Client: The target is ribosomal protein L14 from Mesostigma viride. Its site mixes positively charged side chains with greasy ones across strands and loops. How does a nanobody satisfy both?

Consultant: It needs polar partners for the charges and close-fitting hydrophobic groups beside them. All structures here are computed, and every effect on binding is a judgement from a modelled interface, with nothing measured.

Client: The target sequence is: MIPVGAVIKVIDNTGVRWVRCLKVLDRASRDGGSVGDRIVVSVLSSKPKEKLHIQKGEVKLALIVETKKELGRINGTRISFSQNGAVLLNAQGQILGTRILYPVTHELREKKLVKILSLAPSVV

The starting nanobody, numbered sequentially along its chain, is: QVQLVETGGGLVQPGGSLKLSCAASGSISSADETGWYRQAPGKQRELVATMSSNGGIYSEDSVKGRFTISRDNAKNTVYLQMNSLKPEDTAVYYCNAIYDRGPPVEYWGQGTQVTVSS

In silico complex, binder last:
């Protein structure tokens, strides 16, 4: 679960590096945001891109893609990420970047996040 | 290492006002974001207001028009002016500052209690 105030790594290619969770849009969650939830974030740091000039202090929508929480699999193995990860969304809720920079997990298919899977370099 | 100390909390009647202060031991002007958060008993911490180094402000919808975040860089202090207080504003209020040192390093104060009750 990602609480309000959490610092989250941006894992897409928008040029944004770090964001701060300001609000979780999933009304059902009292414990914070989980994979697949939309959140409102502030941009803490970014690197300018020629096509996207997202600046520090901007408020954007984002989608939680990865959390530190360990995942159990049917084959008895467990997987976890070293940190929380999100991708940025436009105002219409569509993914703003064109690529995911890190591997993602097959469990995203169960969350109906097939577009994220298609943009990642690998699925583990 | 940055230390943040909140002051100005207390008991106030509905409709009243308080001004919270957050004194920092380090430079506030070099922080990438400063802000106020609150946590009521049995609830998750929620955002109240943030201010970026560029001066941009974000406020939670329930406090817009009533609460104003500001800062005084010369005094290394962040403020929260709270007007038209309601019982639902009762919470512990926390100051936060975050510095992007690759990766970000954040600091929290210990909190100050605000109680709005008749």
């Amino acid at each position: 679960m990602i609480p309000v105030g959490a610092v989250i790594k941006v894992i897409d290619n928008t040029g944004v590096r770090w964001v701060r969770c300001l609000k979780v849009l999933d009304r059902a969650s009292r414990d914070g945001g989980s994979v697949g939830d939309r959140i409102v974030v502030s941009v803490l740091s970014s690197k300018p891109k020629e096509k996207l000039h997202i600046q520090k202090g901007e408020v954007k929508l984002a989608l939680i893609v990865e959390t530190k929480k360990e995942l159990g699999r049917i084959n008895g193995t467990r997987i976890s990420f070293s940190q929380n990860g999100a991708v940025l969304l436009n105002a219409q809720g569509q993914i703003l970047g064109t690529r995911i920079l890190y591997p993602v997990t097959h469990e995203l298919r169960e969350k109906k996040l097939v577009k994220i899977l298609s943009l990642a370099p690998s699925v583990v | 290492q940055v230390q943040l100390v909140e002051t100005g909390g207390g008991l106030v009647q509905p409709g009243g006002s308080l001004k919270l202060s957050c004194a920092a031991s380090g430079s506030i002007s070099s922080a990438d974001e400063t802000g106020w958060y609150r946590q009521a008993p049995g609830k998750q911490r929620e955002l109240v207001a943030t201010m970026s180094s560029n001066g941009g402000i974000y406020s939670e919808d329930s406090v817009k028009g009533r609460f104003t975040i500001s800062r005084d860089n010369a005094k290394n202090t962040v403020y929260l002016q709270m007007n038209s207080l309601k019982p639902e504003d009762t919470a512990v209020y926390y100051c936060n500052a975050i510095y992007d040192r690759g990766p970000p390093v954040e600091y929290w104060g210990q909190g100050t209690q605000v109680t709005v009750s008749s």

What holds them together?

Consultant: In the model, binder Glu33, Tyr37, Asn96 and Glu106 surround the target's strand residue Arg20. The binder's CDR3 covers target Val7, Trp18 and Leu44, while CDR2 reaches target Leu22 and Lys56. This design is our first parent, the best so far, against which each candidate is judged.

Client: Compare a candidate carrying p.Glu33Ile, p.Asn96Ser and p.Pro103Tyr with the parent. Which binds more tightly?

Consultant: The parent is predicted to, by far. The candidate has no reliable placement. In the parent, Glu33 in CDR1 forms a salt bridge with target Arg20, and Asn96 in CDR3 hydrogen-bonds to it. Isoleucine cannot do either and serine may fall short, though replacing Pro103 against target Trp18 could also matter.

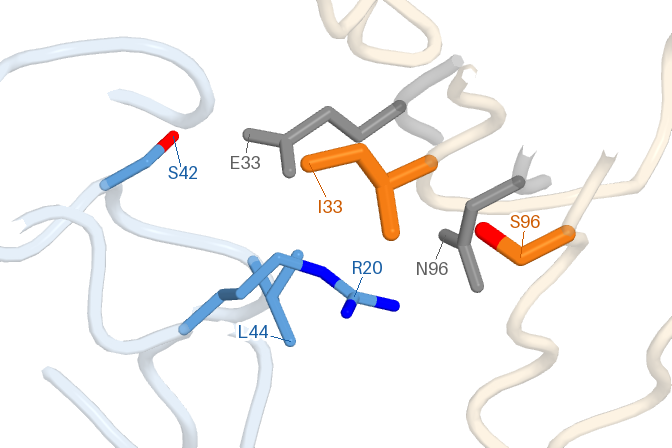
Binder substitutions p.Glu33Ile and p.Asn96Ser, old side chains gray and new ones orange, with target Arg20, Ser42 and Leu44 in blue. In every panel, a dashed line is a polar contact in that particular model; only those that persist from model to model count as bonds in the text.

Client: Would p.Asn54Asp, p.Tyr58Lys and p.Glu106Lys hurt binding?

Consultant: Yes, they are predicted to hurt badly, leaving the pose uncertain. In the parent's CDR2, Asn54 bonds to the backbone of target Lys56, and Tyr58 rests on target Leu22, Val40 and Val59. Lysine seems ill suited to that greasy patch, and at CDR3 position 106 it could repel target Arg20.

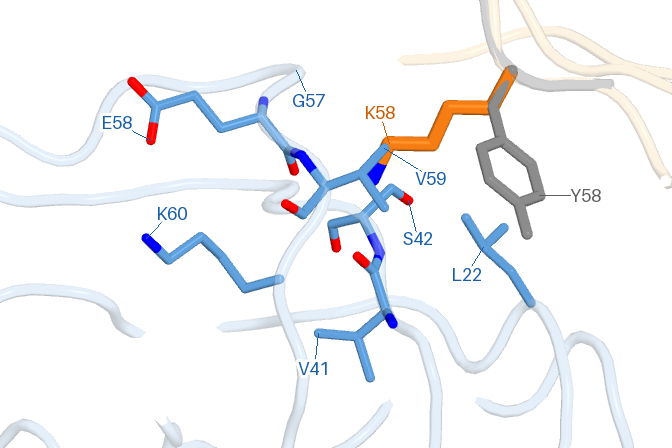
Binder p.Tyr58Lys, overlaid on the parent's pose, near target Leu22, Ser42 and Val59.

Client: What would you expect from p.Glu33Trp with p.Ser53Trp?

Consultant: Expect much weaker binding. No dependable pose emerges. Tryptophan cannot reproduce Glu33's salt bridge, and Ser53 in CDR2 only grazes target Lys56. Two large rings may simply crowd the interface.

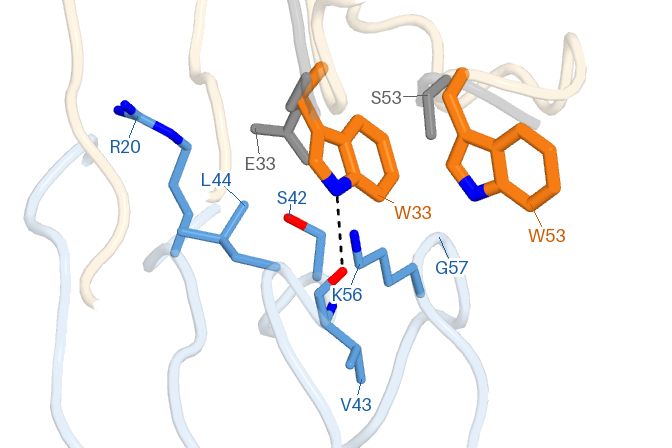
Binder p.Glu33Trp and p.Ser53Trp with target Arg20, Leu44 and Lys56.

Client: After p.Asp32Asn and p.Gly56Ile, does it bind more or less avidly?

Consultant: More avidly, the prediction says. CDR1 position 32 trades a salt bridge with target Lys56 for a hydrogen bond to the backbone of target Leu44. In CDR2, Ile56 lies against target Gly57, where the binder's glycine had no consistent contact. A target residue without a side chain plausibly leaves room for one. Either change could be responsible, and both enter the new parent.

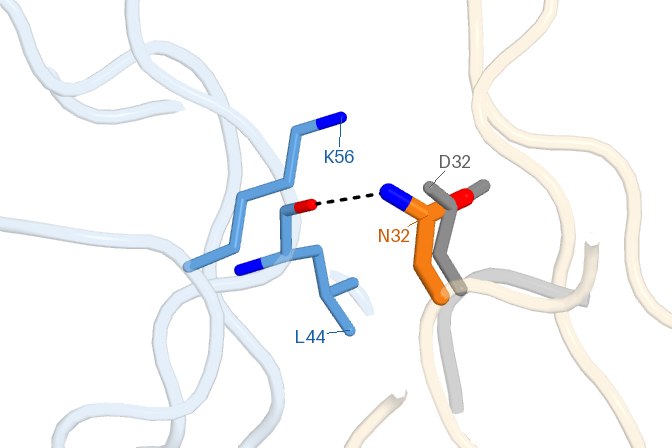
Binder p.Asp32Asn with target Leu44 and Lys56.

Client: What should p.Asn96Glu, p.Asp100Leu and p.Pro104Ala do to binding strength?

Consultant: Probably weaken it severely; the model cannot place this candidate with confidence. All three lie in CDR3. Leucine cannot keep Asp100's hydrogen bond to target Ser45, and alanine offers target Val7 and Trp18 less surface than proline. Glutamate might seem a natural partner for target Arg20, but acids already flank that charge.

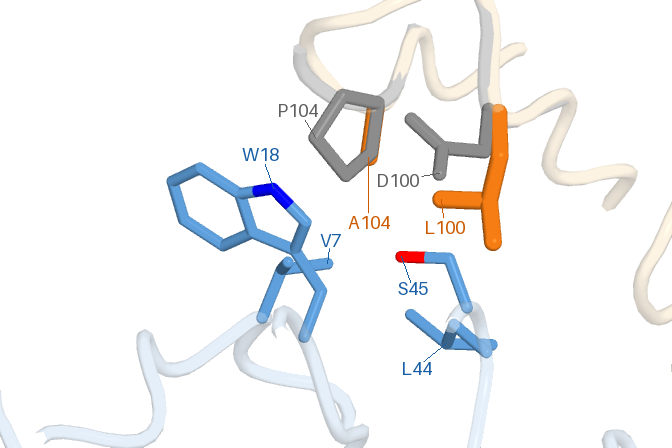
Binder p.Asp100Leu and p.Pro104Ala, overlaid on the parent's pose, with target Val7, Trp18 and Ser45.

Client: Say whether p.Ser52Ala, p.Pro103Gly and p.Pro104Thr raise binding.

Consultant: They don't; predicted binding falls sharply. CDR2 position 52 still just brushes target Gly57, and Thr104 still meets target Val7 and Trp18, but Gly103 loses proline's contact with Trp18. Removing both prolines may also loosen CDR3.

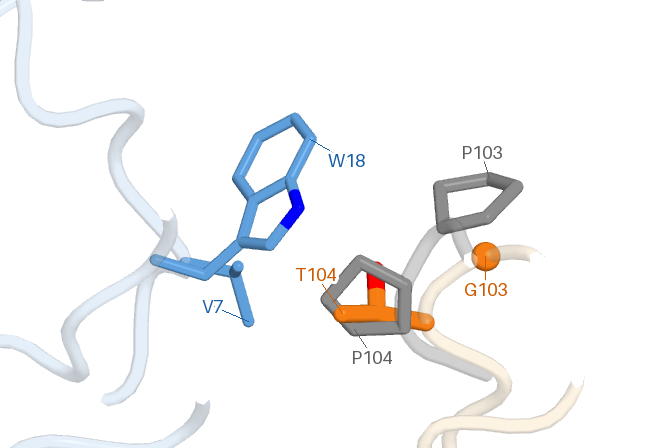
Binder p.Pro104Thr and p.Pro103Gly with target Val7 and Trp18.

Client: Which binds more tightly, the parent or a candidate with p.Ser52Pro, p.Tyr58Asn and p.Pro104Thr?

Consultant: The parent, by a wide predicted margin. The candidate's position is unresolved. Asparagine probably cannot cover target Leu22 and the nearby valines as Tyr58 does, while moving proline into CDR2 and out of CDR3 could reshape both loops.

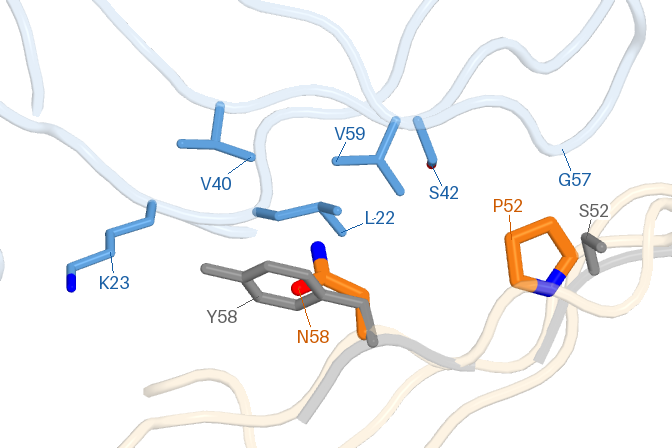
Binder p.Tyr58Asn and p.Ser52Pro, overlaid on the parent's pose, near target Leu22, Val40 and Gly57.

Client: Would p.Asn32Ile, p.Ser52Glu and p.Ile56Val hurt?

Consultant: Yes, heavily in the prediction, with no trustworthy pose. Isoleucine cannot make Asn32's side-chain hydrogen bond to the target backbone. Glu52 brings bulk and charge near target Gly57, and valine shortens the side chain resting there. Their shares cannot be separated.

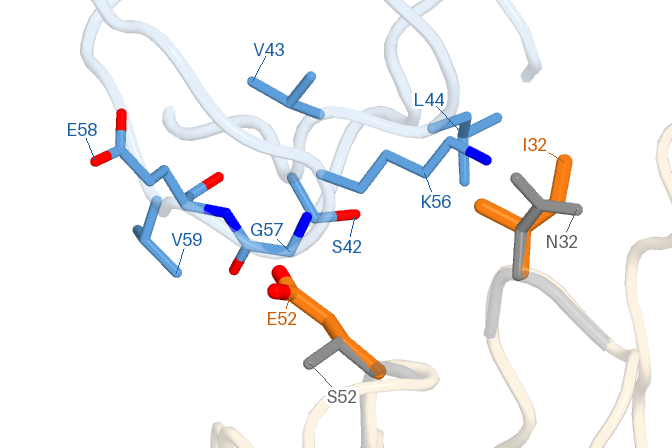
Binder p.Asn32Ile and p.Ser52Glu, overlaid on the parent's pose, near target Leu44, Lys56 and Gly57.

Client: What would you expect from p.Ile98Met, p.Pro104Leu and p.Glu106Val?

Consultant: Expect weaker binding. In CDR3, Met98 keeps target Val7 and Leu44 and adds Arg20, while Leu104 keeps Val7 and Trp18. However, Val106 gives up the salt bridge to Arg20, and binder Glu33 loses its bond to target Ser42. Greasy contact apparently does not repay those polar losses.

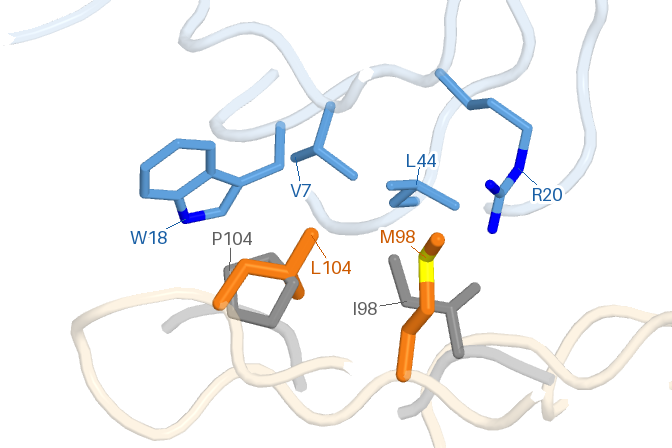
Binder p.Ile98Met and p.Pro104Leu with target Val7, Trp18, Arg20 and Leu44.

Client: After p.Glu33Tyr, p.Ile56Val and p.Pro103Leu, is binding more or less avid?

Consultant: Far less avid, the model suggests, and it finds no convincing pose. Tyrosine may be too bulky for Glu33's place among target Arg20, Ser42 and Leu44. The other substitutions alter side chains that touch target Gly57 and Trp18, so blame remains open.

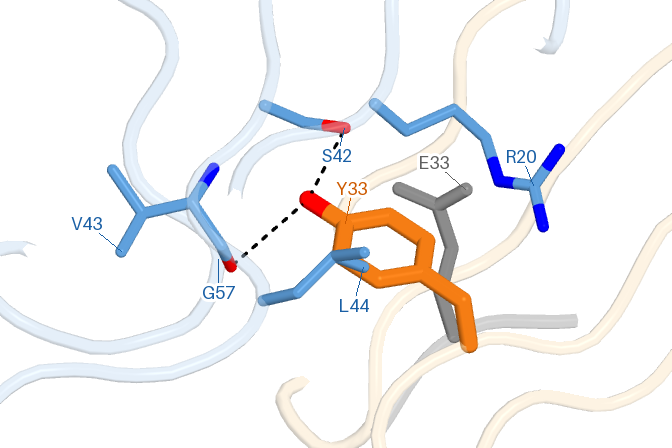
Binder p.Glu33Tyr with target Arg20, Ser42 and Leu44.

Client: What might p.Asn32Thr and p.Ile98Phe do to binding?

Consultant: Probably weaken it greatly. The placement becomes unreliable. Threonine may not reach the target Leu44 backbone as Asn32 does, and a rigid phenyl ring may not fit where Ile98 sits against target Val7 and Leu44.

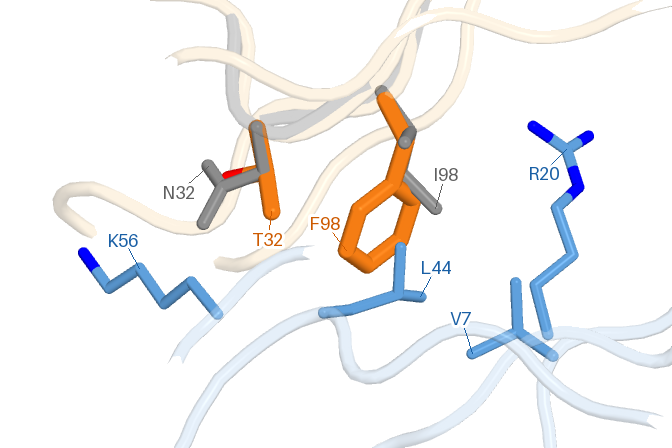
Binder p.Ile98Phe and p.Asn32Thr, overlaid on the parent's pose, with target Val7, Arg20, Leu44 and Lys56.

Client: Do p.Ile56Asn and p.Pro104Ala raise binding?

Consultant: They don't; predicted binding is about flat. Asn56 stays against target Gly57 and adds a hydrogen bond to its backbone. Ala104 keeps target Trp18 but loses Val7. Gains and losses may cancel, and the parent stays.

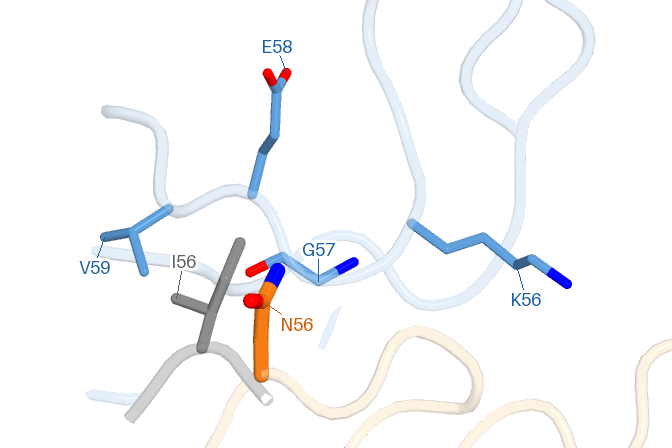
Binder p.Ile56Asn with target Lys56, Gly57, Glu58 and Val59.

Client: How does a candidate with p.Glu33Tyr, p.Tyr58Arg and p.Asn96Gly compare with the parent?

Consultant: The parent is predicted to bind far more tightly, and the candidate has no settled pose. Target Arg20 loses the glutamate and asparagine that partner it, while arginine puts charge where Tyr58 covers target Leu22. Any of these could be costly.

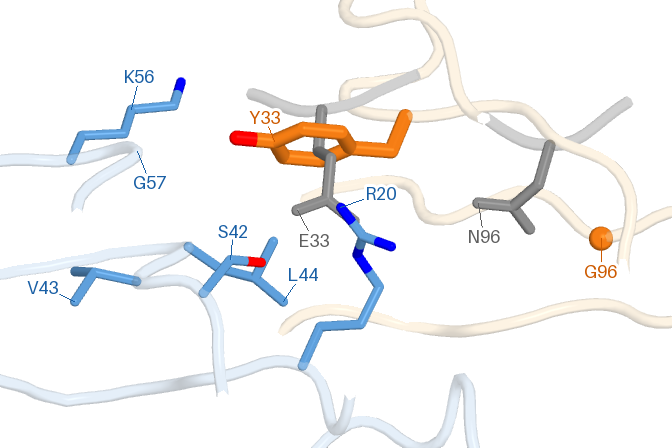
Binder p.Glu33Tyr and p.Asn96Gly with target Arg20, Ser42 and Leu44.

Client: Would p.Ile56Asn with p.Asp100Asn hurt?

Consultant: Yes, that is predicted to hurt. Asn56 bonds to the backbone of target Gly57, and Asn100 keeps the bond to target Ser45, but both lose their close packing. Since Asn56 also appears in a level candidate, I suspect the loss of Asp100's charge near a basic surface, though nothing isolates it.

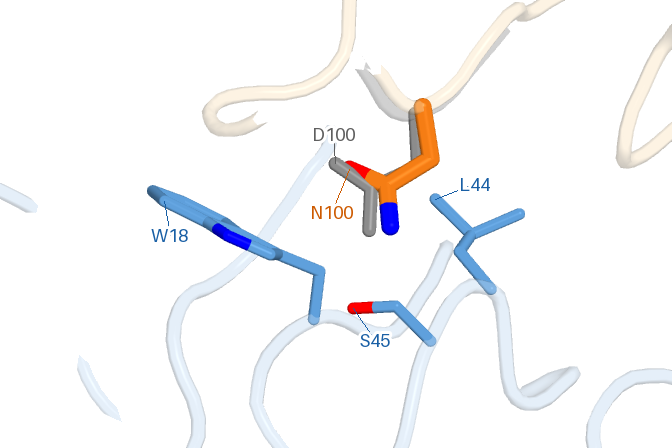
Binder p.Asp100Asn with target Trp18, Leu44 and Ser45.

Client: What would you expect from p.Glu33Gln, p.Thr34Met and p.Ile98Val?

Consultant: Expect stronger binding, probably. Gln33 replaces the salt bridge to target Arg20 with a hydrogen bond, keeping Ser42 and Leu44, so reach and bonding may matter more here than charge. Val98 retains target Leu44 and leaves Val7, which binder Glu106 now touches. Binder Ser53 gains a bond to target Lys56, although Tyr58 loses the target valines. CDR1 position 34 has no lasting target contact either way, so contacts cannot explain any part it plays. All three go into the new parent, with no single one credited.

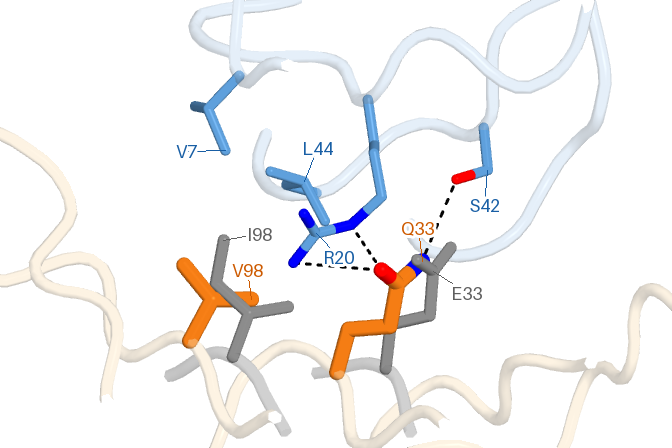
Binder p.Glu33Gln and p.Ile98Val with target Val7, Arg20, Ser42 and Leu44.

Client: After p.Asn96Gly and p.Pro104Phe, does it bind more or less avidly?

Consultant: Much less avidly, according to the model. Phe104 extends beyond target Val7 and Trp18 to Leu44 and Ser45, but the binder shifts. Gly96 hardly meets target Arg20, binder Asp100 leaves Ser45, and framework Asp61 loses its salt bridge to target Lys23. The ring may gain its contacts by displacing others.

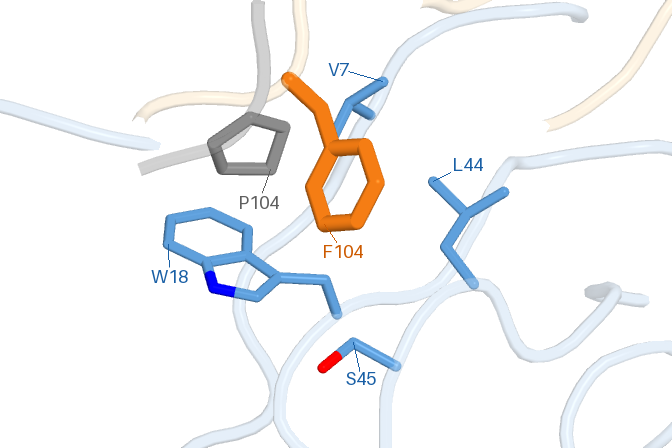
Binder p.Pro104Phe with target Val7, Trp18, Leu44 and Ser45.

Client: What should p.Ser53Asp, p.Asn96Gln and p.Pro104Thr do?

Consultant: Probably weaken binding a great deal. Asp53 turns a hydrogen bond with target Lys56 into a salt bridge, Gln96 keeps target Arg20 and adds the Gly5 backbone, and Thr104 retains its contacts. Yet binder Pro103 leaves target Trp18 and Glu106 loses its salt bridge to Arg20, suggesting a disturbed CDR3.

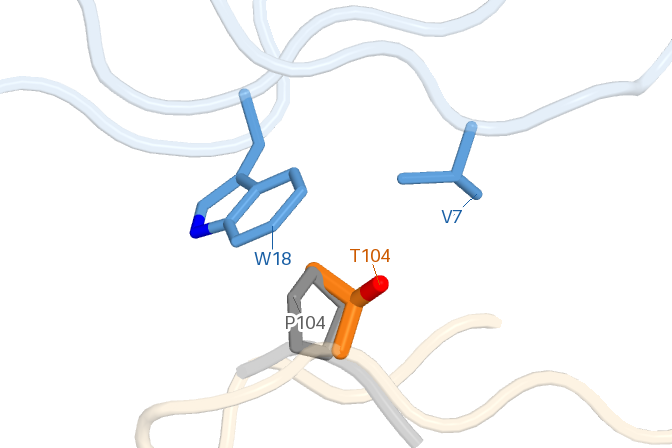
Binder p.Pro104Thr with target Val7 and Trp18.

Client: Say whether p.Gln33Ser, p.Ile56Asn and p.Val98Ile raise binding.

Consultant: They don't; they lower it steeply in the prediction. Asn56 bonds to the backbone of target Gly57 and Ile98 touches target Arg20 and Leu44, but Ser33 loses the bonds to Arg20 and Ser42. Serine's short reach is my main suspect, since the other two residues appear in better-faring designs.

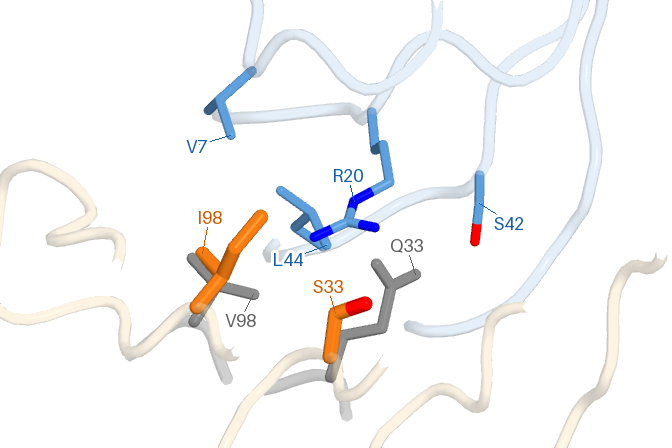
Binder p.Gln33Ser and p.Val98Ile with target Val7, Arg20, Ser42 and Leu44.

Client: Which design is best overall?

Consultant: The one carrying p.Asp32Asn, p.Glu33Gln, p.Thr34Met, p.Gly56Ile and p.Ile98Val. It is predicted to bind far better than the start, with moderate confidence in its interface.

Its sequence is: QVQLVETGGGLVQPGGSLKLSCAASGSISSANQMGWYRQAPGKQRELVATMSSNGIIYSEDSVKGRFTISRDNAKNTVYLQMNSLKPEDTAVYYCNAVYDRGPPVEYWGQGTQVTVSS

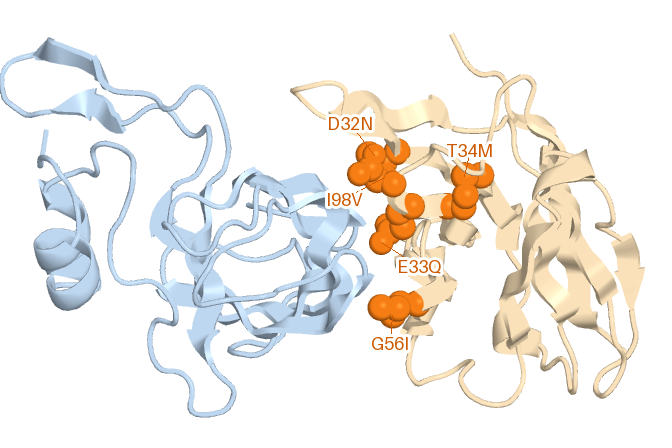
The final complex, target pale blue and binder pale orange, with side chains that differ from the start as orange spheres.

Client: So what does this target want?

Consultant: The predictions favor polar partners around target Arg20: binder Gln33, Tyr37, Asn96 and the acidic Glu106. They favor compact hydrophobic residues beside them, with Val98 on target Leu44, Pro103 and Pro104 on Trp18, and Ile56 on Gly57, plus the aromatic Tyr58 on Leu22. Around these, binder Asn32 and Asn54 bond to target backbone, Ser53 to Lys56 and Asp100 to Ser45, while Asp61 pairs with Lys23.

They disfavor bulky or short residues at binder position 33, rings larger than proline at 104 or any aromatic at 98, and replacing Asn96, Tyr58, Pro103 or Glu106. Because the substitutions come in groups, these preferences are inferences, but they suggest that extra contact is seldom worth disturbing the bonds around target Arg20.